# Substitutions in an antibody Fv against a head-tail adaptor protein

The target is a head-tail adaptor protein from Hyphomicrobiales, or possibly one domain of it. The site combines strands bearing polar and acidic side chains with a loop and helix region where arginines lie near a leucine.

Target: MAKRSGAGSLNSVVVFRKRVDVEDEYGNPVGGGWQDQFETAARLAPRFGGSEGVTAARLEAKQPYNLTVRSELRTRGVETTWQVYDKRGGTNPAGEPRRTFNIKTITNPDERNAYLEMLVVEGEAS

Starting Fv: VH: QVQLVESGGGLVQPGGSLRLSCAASGFTFSSYVMSWVRQAPGKGLEWVSAINGKTGDTYYADSVKGRFTISRDNSKNTLYLQMNSLRAEDTAVYYCARLSWNNIYNPDTGVWGQGTLVTVSS VL: QSALTQPASVSGSPGQSITISCTGTSSNIGAYDDVSWYQQHPGKAPKLMIYGVSKRPSGVSNRFSGSKSGNTASLTISGLQAGDEADYYCSSFDDSLSVEVFGTGTKVEIK

A model of the two together, with the target as the first chain:
């Protein structure tokens, strides 16, 4: 049950980013922004749920995902205030990721701290 | 501005001990991995040790494991390196650094202090 | 500890372009877009010139450009000037070691 078969099933690359203060060209704060921190191999798998079964609900519902990464110096510093995105998930014309995921929980599912499991939710306002 | 200032270097005998300090300012120290990197005379850069700001987890190069201890005091914005059982090959300039591995997309990484010289000699 | 391989020296004439290679493995240069380049003048601390393979920090001349292909990263300096004489180091996070690794360093000489 606790075994993570094929640690190599981390076949995506994700980018973690944290909230930062952003300034305009005059040095005035313009509110929070996001700063990319690092990329790492990951497994990002959707969780399908919601037996409410309505097409509109599925189109409007926030989709939870299970995110798995190696537990190491960089990933252990991630906090639930951060975002993550799939590096290959595309960008809008302004160069921002089209799909971002807010981190809800971070757990260490095995006794050897080999991996971190994160519950992430797509589509919430950043 | 982000600043890193090392101190505590000097001349020490083989087998001796020395403690380096690095005072940090201009950023939220506790949010960053901090590293020590050294450079022996006439040689390249060698990563020595790192410590996570959130978890306190420590990492060491094989060449220093068991002899060096990295630590930090987030309330004082200070990074430390305790060096024990020093050897001649530990002679180097030691840099406190905030390396790119914290943020590969942000120029705020890659910030170094001016370094402090450690000389291990009889 | 592993090091990324760089040529010991590269030389060029004023106004010309030079390229410094940095060869690693699939666990470092080839794993992510996290390559950095540092310039170090004698007696000075390293200065970040390139991050994220090809991005320049504010204040770094556009004469400096970076790229990578497979396991090899490259730093190109165009319009070579006397102030470019320095040692240059690449760096990358190594996924198997979970630490930053540095290149062996390249001395740039103006002839």
């Amino acid at each position: 049950m606790a075994k993570r078969s094929g640690a190599g099933s981390l076949n995506s690359v994700v980018v973690f980013r944290k909230r930062v203060d952003v300034e305009d060209e005059y040095g005035n704060p313009v509110g929070g922004g996001w700063q990319d921190q690092f990329e790492t191999a990951a497994r990002l798998a959707p969780r399908f749920g919601g037996s409410e079964g309505v097409t509109a609900a599925r189109l409007e519902a926030k989709q939870p995902y299970n995110l798995t990464v190696r537990s190491e110096l960089r990933t252990r510093g991630v906090e639930t205030t951060w975002q993550v995105y799939d590096k290959r998930g595309g960008t809008n014309p302004a160069g921002e990721p089209r799909r971002t995921f807010n981190i809800k929980t971070i757990t260490n599912p095995d006794e050897r701290n080999a991996y971190l499991e994160m519950l992430v939710v797509e589509g919430e306002a950043s | 501005q982000v600043q890193l200032v090392e101190s505590g270097g000097g001349l020490v005998q083989p087998g001796g001990s020395l403690r380096l300090s690095c005072a940090a300012s201009g950023f939220t120290f506790s949010s960053y991995v901090m590293s020590w990197v050294r450079q022996a005379p006439g040689k390249g850069l060698e990563w020595v040790s790192a410590i996570n700001g959130k978890t306190g987890d420590t990492y060491y190069a094989d060449s220093v494991k068991g002899r060096f201890t990295i630590s930090r005091d987030n309330s004082k914005n200070t990074l430390y390196l305790q060096m024990n059982s020093l050897r001649a090959e530990d002679t180097a300039v030691y840099y406190c650094a905030r390396l790119s591995w914290n943020n590969i997309y942000n120029p705020d990484t890659g910030v170094w202090g001016q370094g402090t010289l450690v000389t291990v000699s009889s | 500890q592993s090091a990324l391989t760089q040529p010991a020296s590269v030389s060029g004439s004023p106004g010309q372009s030079i390229t410094i290679s940095c060869t690693g493995t699939s666990s470092n240069i080839g794993a992510y877009d996290d390559v950095s380049w540092y310039q170090q003048h004698p007696g000075k601390a390293p200065k970040l010139m390139i991050y994220g393979v090809s991005k320049r920090p504010s204040g770094v001349s556009n004469r400096f450009s970076g790229s990578k292909s497979g396991n090899t990263a490259s730093l190109t300096i165009s319009g070579l000037q006397a102030g470019d004489e320095a040692d240059y180091y690449c760096s990358s996070f190594d996924d198997s070691l979970s630490v930053e690794v540095f290149g062996t360093g390249t001395k740039v000489e103006i002839k």

All structures and binding effects here are computed, not measured. Numbering runs sequentially along each chain, without an antibody scheme. Fv residues are marked heavy or light, and each mutant is built on and compared with the incumbent, the best design so far.

## Mutant 1: heavy K54N/N103A, light D34Y

Heavy K54 lies against target G77 and E79 and hydrogen-bonds to the V78 backbone. Heavy N103 rests on target Q35 and bonds to the backbone of D36 and Q37, while light D34 has no steady contact.

Predicted binding is reduced, and the starting design stays. No reliable pose emerges, but the shorter heavy-chain side chains plausibly give up hydrogen bonds in both parts of the site.

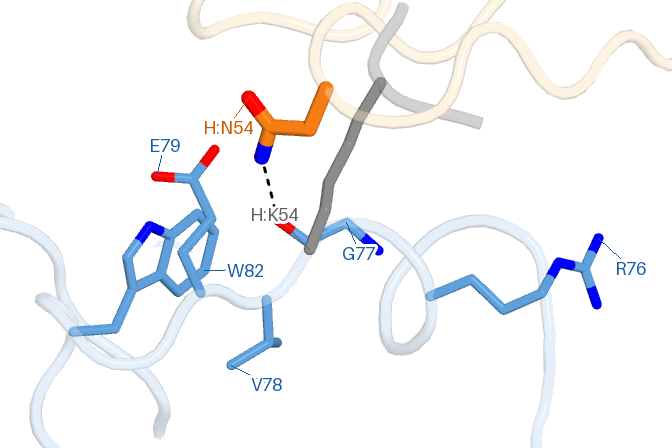
Heavy K54N near target G77, V78 and E79, with the old side chain gray, the new one orange and target residues blue. In every panel, a dashed line is a polar contact in that particular model; the description keeps to bonds found in a majority of the models.

## Mutant 2: heavy N102R, light A31L

Heavy N102 only grazes target Q37 and F38, and light A31 makes no lasting contact. Both substitutions add bulk, and arginine adds a positive charge.

The mutant ranks worse. Its placement on the target is uncertain, so contacts cannot explain the result.

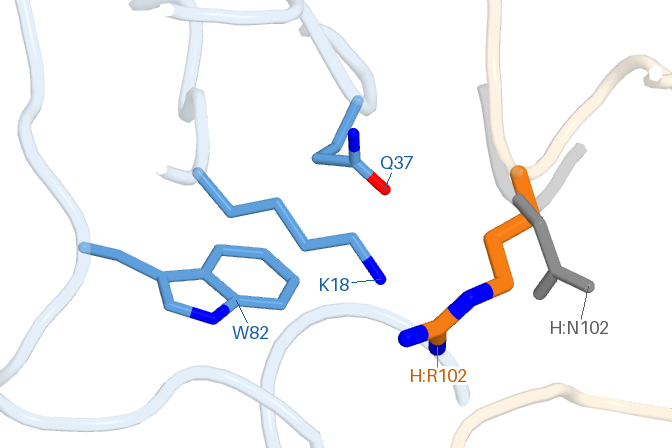
Heavy N102R with target K18, Q37 and W82.

## Mutant 3: heavy T55D, light D33N

Heavy T55 sits against target R76. Light D33 forms a salt bridge with target K87 and a backbone hydrogen bond to E39, whose negative charge lies close to its own.

The modelled interaction gets weaker, with no dependable pose. Losing the bridge to target K87 may cost more than easing the repulsion saves, though heavy T55D could also be responsible.

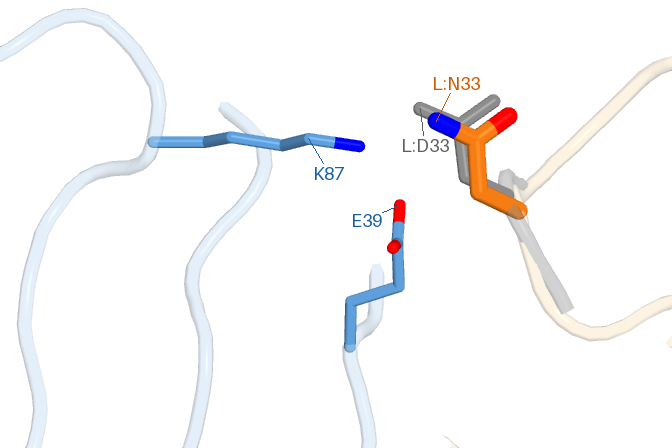
Light D33N with target E39 and K87.

## Mutant 4: heavy Y105R, light Y32L

Heavy Y105 leans on target D36. Light Y32 spreads across target V13, E39 and T40 and hydrogen-bonds to the A41 backbone.

Predicted affinity is lower, and the binding geometry is unresolved. Leucine has neither tyrosine's flat ring nor its hydroxyl, a loss that an arginine near target D36 may be unable to offset.

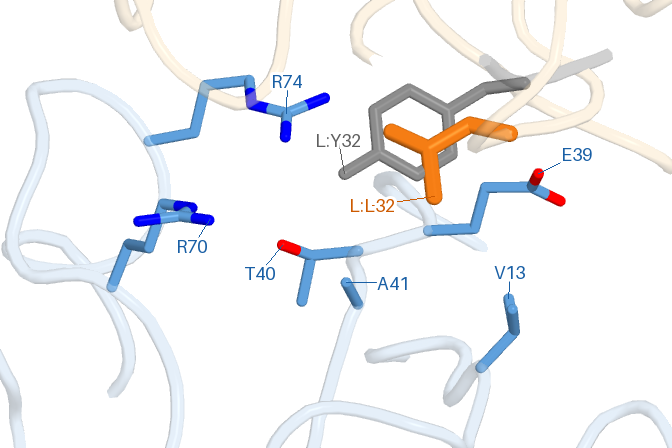
Light Y32L among target V13, E39, T40 and A41.

## Mutant 5: heavy I104N/Y105H, light Y32G

The same two tyrosines change, along with heavy I104, which packs against target E39.

This mutant is predicted to bind more weakly and cannot be placed with confidence. Glycine removes the light Y32 side chain entirely and asparagine replaces a hydrophobic surface, so poorer packing on the strands is a reasonable guess.

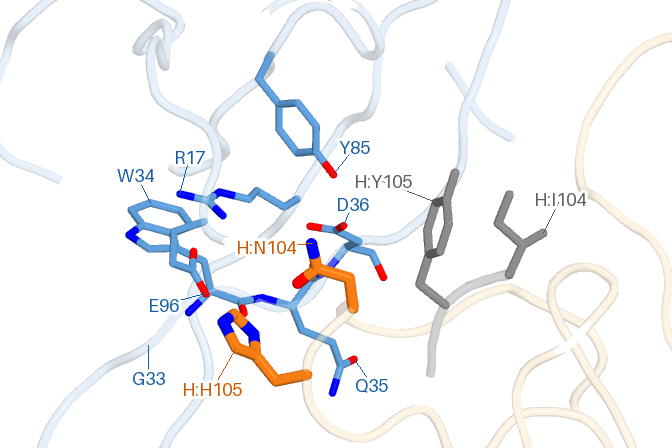
Heavy I104N/Y105H overlaid on the incumbent's pose, near target W34, Q35 and D36.

## Mutant 6: heavy I104F, light F93N/S98N

Heavy I104 contacts target E39. Light F93 lies against target E72 and R74, and light S98 just brushes E72.

The combination ranks worse and yields no trustworthy pose. An aromatic ring offers long charged side chains a broad surface that asparagine probably cannot replace. The larger residue at heavy 104 might also crowd the strand.

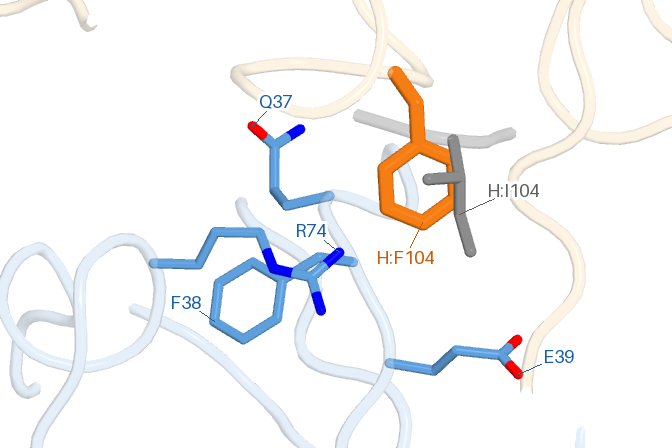
Heavy I104F with target Q37, F38, E39 and R74.

## Mutant 7: heavy N52R/I104V

Heavy N52 hydrogen-bonds to the backbone of target L73. Heavy I104, on target E39, is shortened by one carbon.

Predicted binding is reduced, and the new contacts are uncertain. A backbone hydrogen bond needs precise spacing, which the much longer arginine may miss. The effect of valine cannot be separated out.

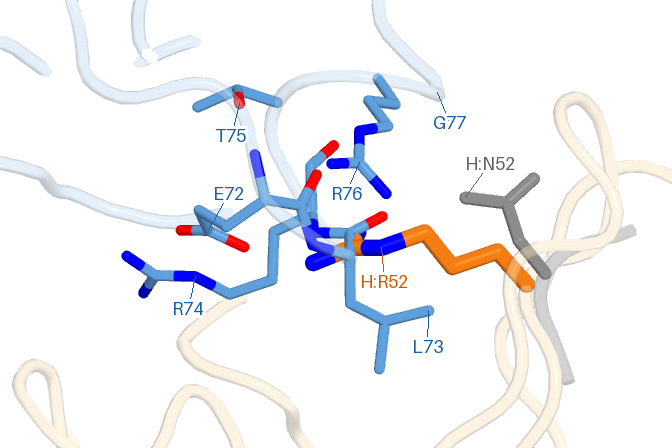
Heavy N52R overlaid on the incumbent's pose, beside target E72 through G77.

## Mutant 8: heavy D57I/N102D/N103S

Heavy D57 makes a salt bridge with target R76. Heavy N102 skims target Q37 and F38, while heavy N103 engages Q35 through Q37.

The modelled interaction weakens, leaving the starting design as the incumbent. There is no reliable pose, but isoleucine cannot form the salt bridge, and a new aspartate may be repelled by the acidic strand.

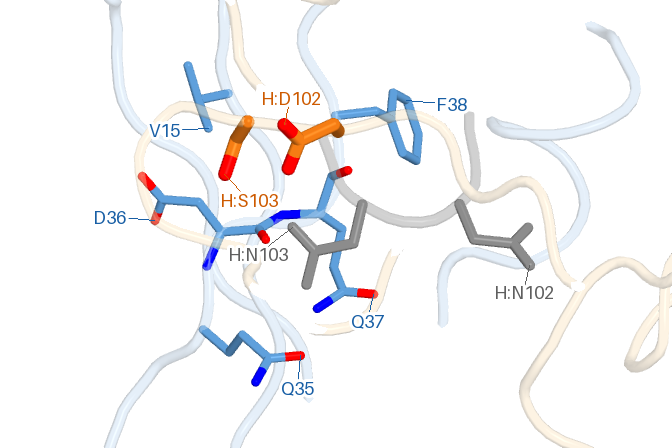
Heavy N102D/N103S overlaid on the incumbent's pose, along target Q35 through F38.

## Mutant 9: heavy Y59K/N106E

Heavy Y59 packs against target L73 and hydrogen-bonds to its backbone and to R76. Heavy N106 scarcely reaches target Q35.

Predicted binding is improved, and both substitutions pass into the new incumbent. Heavy E106 now rests on target Q35, perhaps thanks to its extra length, while heavy K59 only grazes L73. The tyrosine's hydrogen bonds are gone, so the contacts explain the gain poorly, and neither substitution can be credited alone.

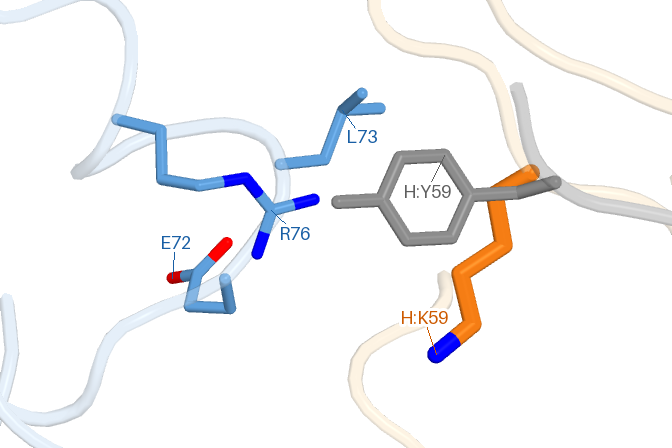
Heavy Y59K with target E72, L73 and R76.

## Mutant 10: heavy A50K, light F93D

Heavy A50 makes marginal contact with target L73, and light F93 packs against target R74.

Predicted affinity is far lower, with no credible pose. Aspartate might seem a natural partner for arginine, but this result and mutant 6 both fit a preference for the ring. A long, charged lysine may also be hard to accommodate beside target L73.

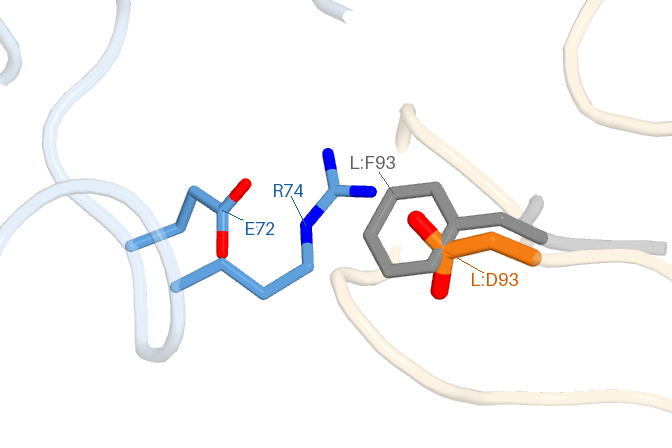
Light F93D overlaid on the incumbent's pose, with target E72 and R74.

## Mutant 11: heavy S100P/N102R/N103S

Heavy S100 has no steady contact. In the incumbent, heavy N102 brushes target D36 and Q37, and heavy N103 both packs against and hydrogen-bonds to Q35.

The mutant ranks worse and is set aside. Heavy P100 still has no steady contact, heavy R102 skims target V15, D36, Q37 and E39, and heavy S103 only grazes Q35 and D36. The lost hydrogen bond is a possible cause, as is proline's restriction of the CDR-H3 backbone.

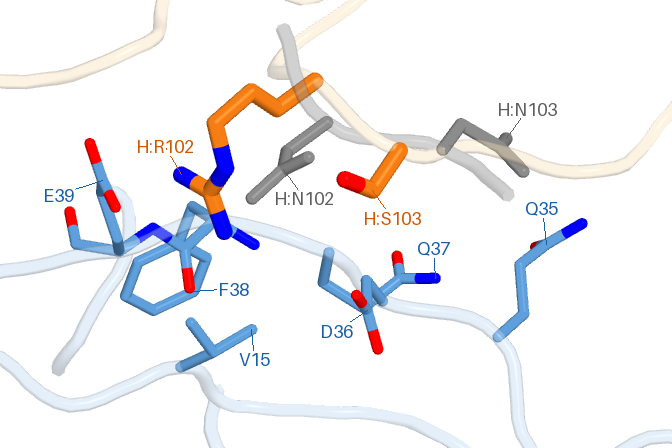
Heavy N102R/N103S with target V15 and Q35 through E39.

## Mutant 12: heavy F29L/N102R, light A31L

Neither heavy F29 nor light A31 holds a contact with the target, and heavy N102 just reaches target D36 and Q37.

This mutant is predicted to bind far more tightly and becomes the incumbent, keeping all three substitutions. Heavy R102 packs against target Q37, and light L31 makes a hydrophobic contact with V13. Elsewhere, light D95 gains packing on target R70, and light S98 on E72.

The longer side chains seem to close gaps at the interface. Yet the same pair ranks worse in mutant 2, which lacks heavy F29L/Y59K/N106E, so the background evidently matters. Heavy L29 has no steady target contact, and any contribution from it is presumably indirect, perhaps through loop shape.

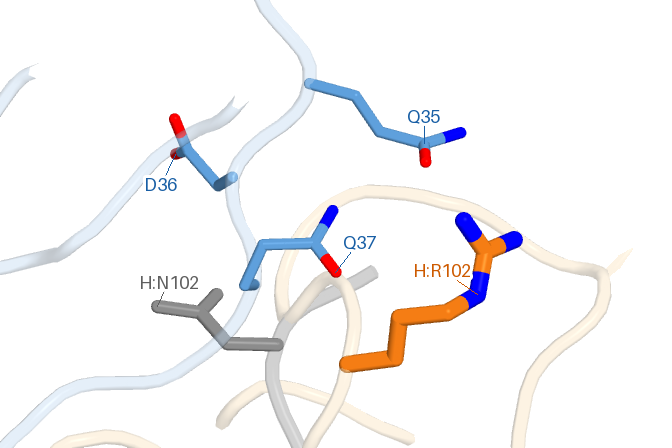
Heavy N102R near target Q35, D36 and Q37, with the earlier Fv overlaid on the mutant's pose.

## Mutant 13: heavy R102N/N103P, light L31A

Heavy R102, on target Q37, and light L31, on target V13, revert to their starting residues. Heavy N103 by now only brushes target Q35 through Q37.

The modelled interaction gets weaker, so the incumbent stays. Heavy N102 packs against and hydrogen-bonds to target D36, but heavy P103 and light A31 hold no contact. The pose shifts: heavy W101 leaves target R74 for Q37 and F38, heavy S31 gains a backbone hydrogen bond to target K18, and light D95 and S98 lose their packing. This fits a useful role for the two longer side chains, although the proline could also drive the shift.

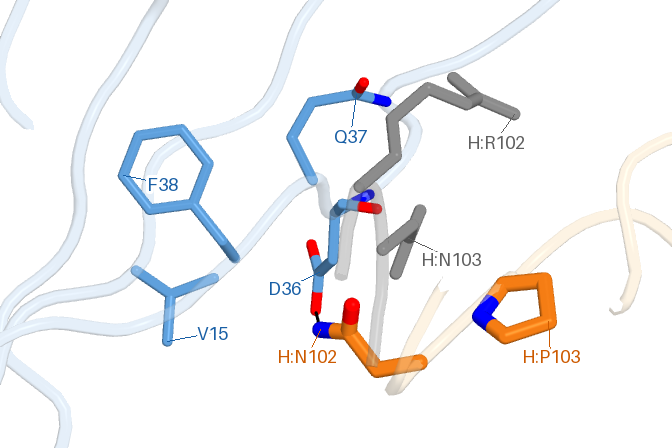
Heavy R102N/N103P near target D36, Q37 and F38, with the earlier Fv overlaid on the mutant's pose.

## Mutant 14: heavy K54Y/D57I/R102E

In the incumbent, heavy K54 forms a salt bridge with target E79, heavy D57 forms one with R76, and heavy R102 lies against Q37.

Predicted binding is greatly reduced, and no convincing pose remains. The likely reason is electrostatic, since neither bridge can form and a glutamate is introduced near target D36 and E39.

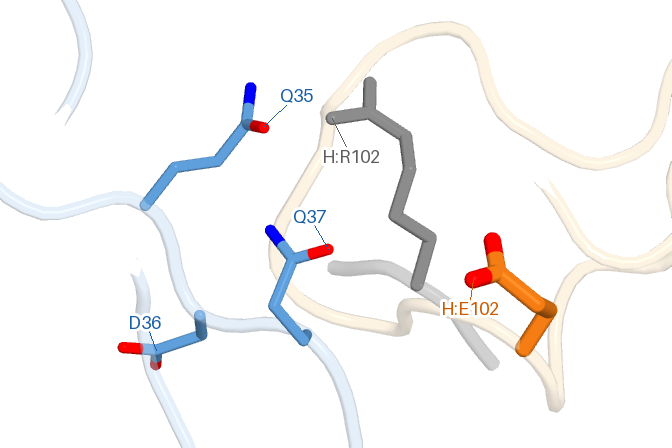
Heavy R102E overlaid on the incumbent's pose, with target Q35, D36 and Q37.

## The final design and what the target wants

The best design is mutant 12, carrying heavy F29L/Y59K/N102R/N106E and light A31L. It ranks far better than the start, and its interface is predicted with moderate confidence.

Final Fv: VH: QVQLVESGGGLVQPGGSLRLSCAASGFTLSSYVMSWVRQAPGKGLEWVSAINGKTGDTKYADSVKGRFTISRDNSKNTLYLQMNSLRAEDTAVYYCARLSWRNIYEPDTGVWGQGTLVTVSS VL: QSALTQPASVSGSPGQSITISCTGTSSNIGLYDDVSWYQQHPGKAPKLMIYGVSKRPSGVSNRFSGSKSGNTASLTISGLQAGDEADYYCSSFDDSLSVEVFGTGTKVEIK

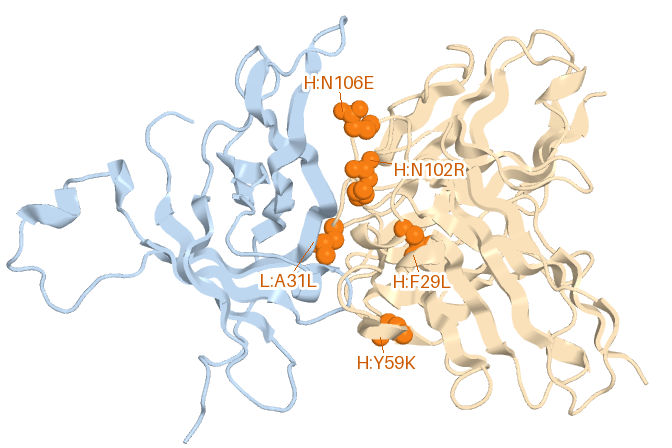
The whole final complex, with the target pale blue, the Fv pale orange and side chains that differ from the start as orange spheres.

Every mutant combines substitutions, so preferences at single positions are inferences. Along the strands, the predictions favor broad packing: a tyrosine at light 32 across target V13, E39 and T40, and an isoleucine at heavy 104 on E39. With heavy L29, K59 and E106 present, they also favor a leucine at light 31 against target V13 and a long arginine at heavy 102 against Q37.

Around the loop and helix, they favor a short hydrogen-bonding side chain at heavy 52 for the target L73 backbone, and aromatic rings at heavy 101 and light 93 against R74. Complementary charges complete the interface, pairing heavy K54 with target E79, heavy D57 with R76, light D33 with K87 and light D95 with R70.

The predictions disfavor combinations that remove those charges, strip the ring from light 32 or 93, put an acid at heavy 102, or introduce proline at heavy 100 or 103.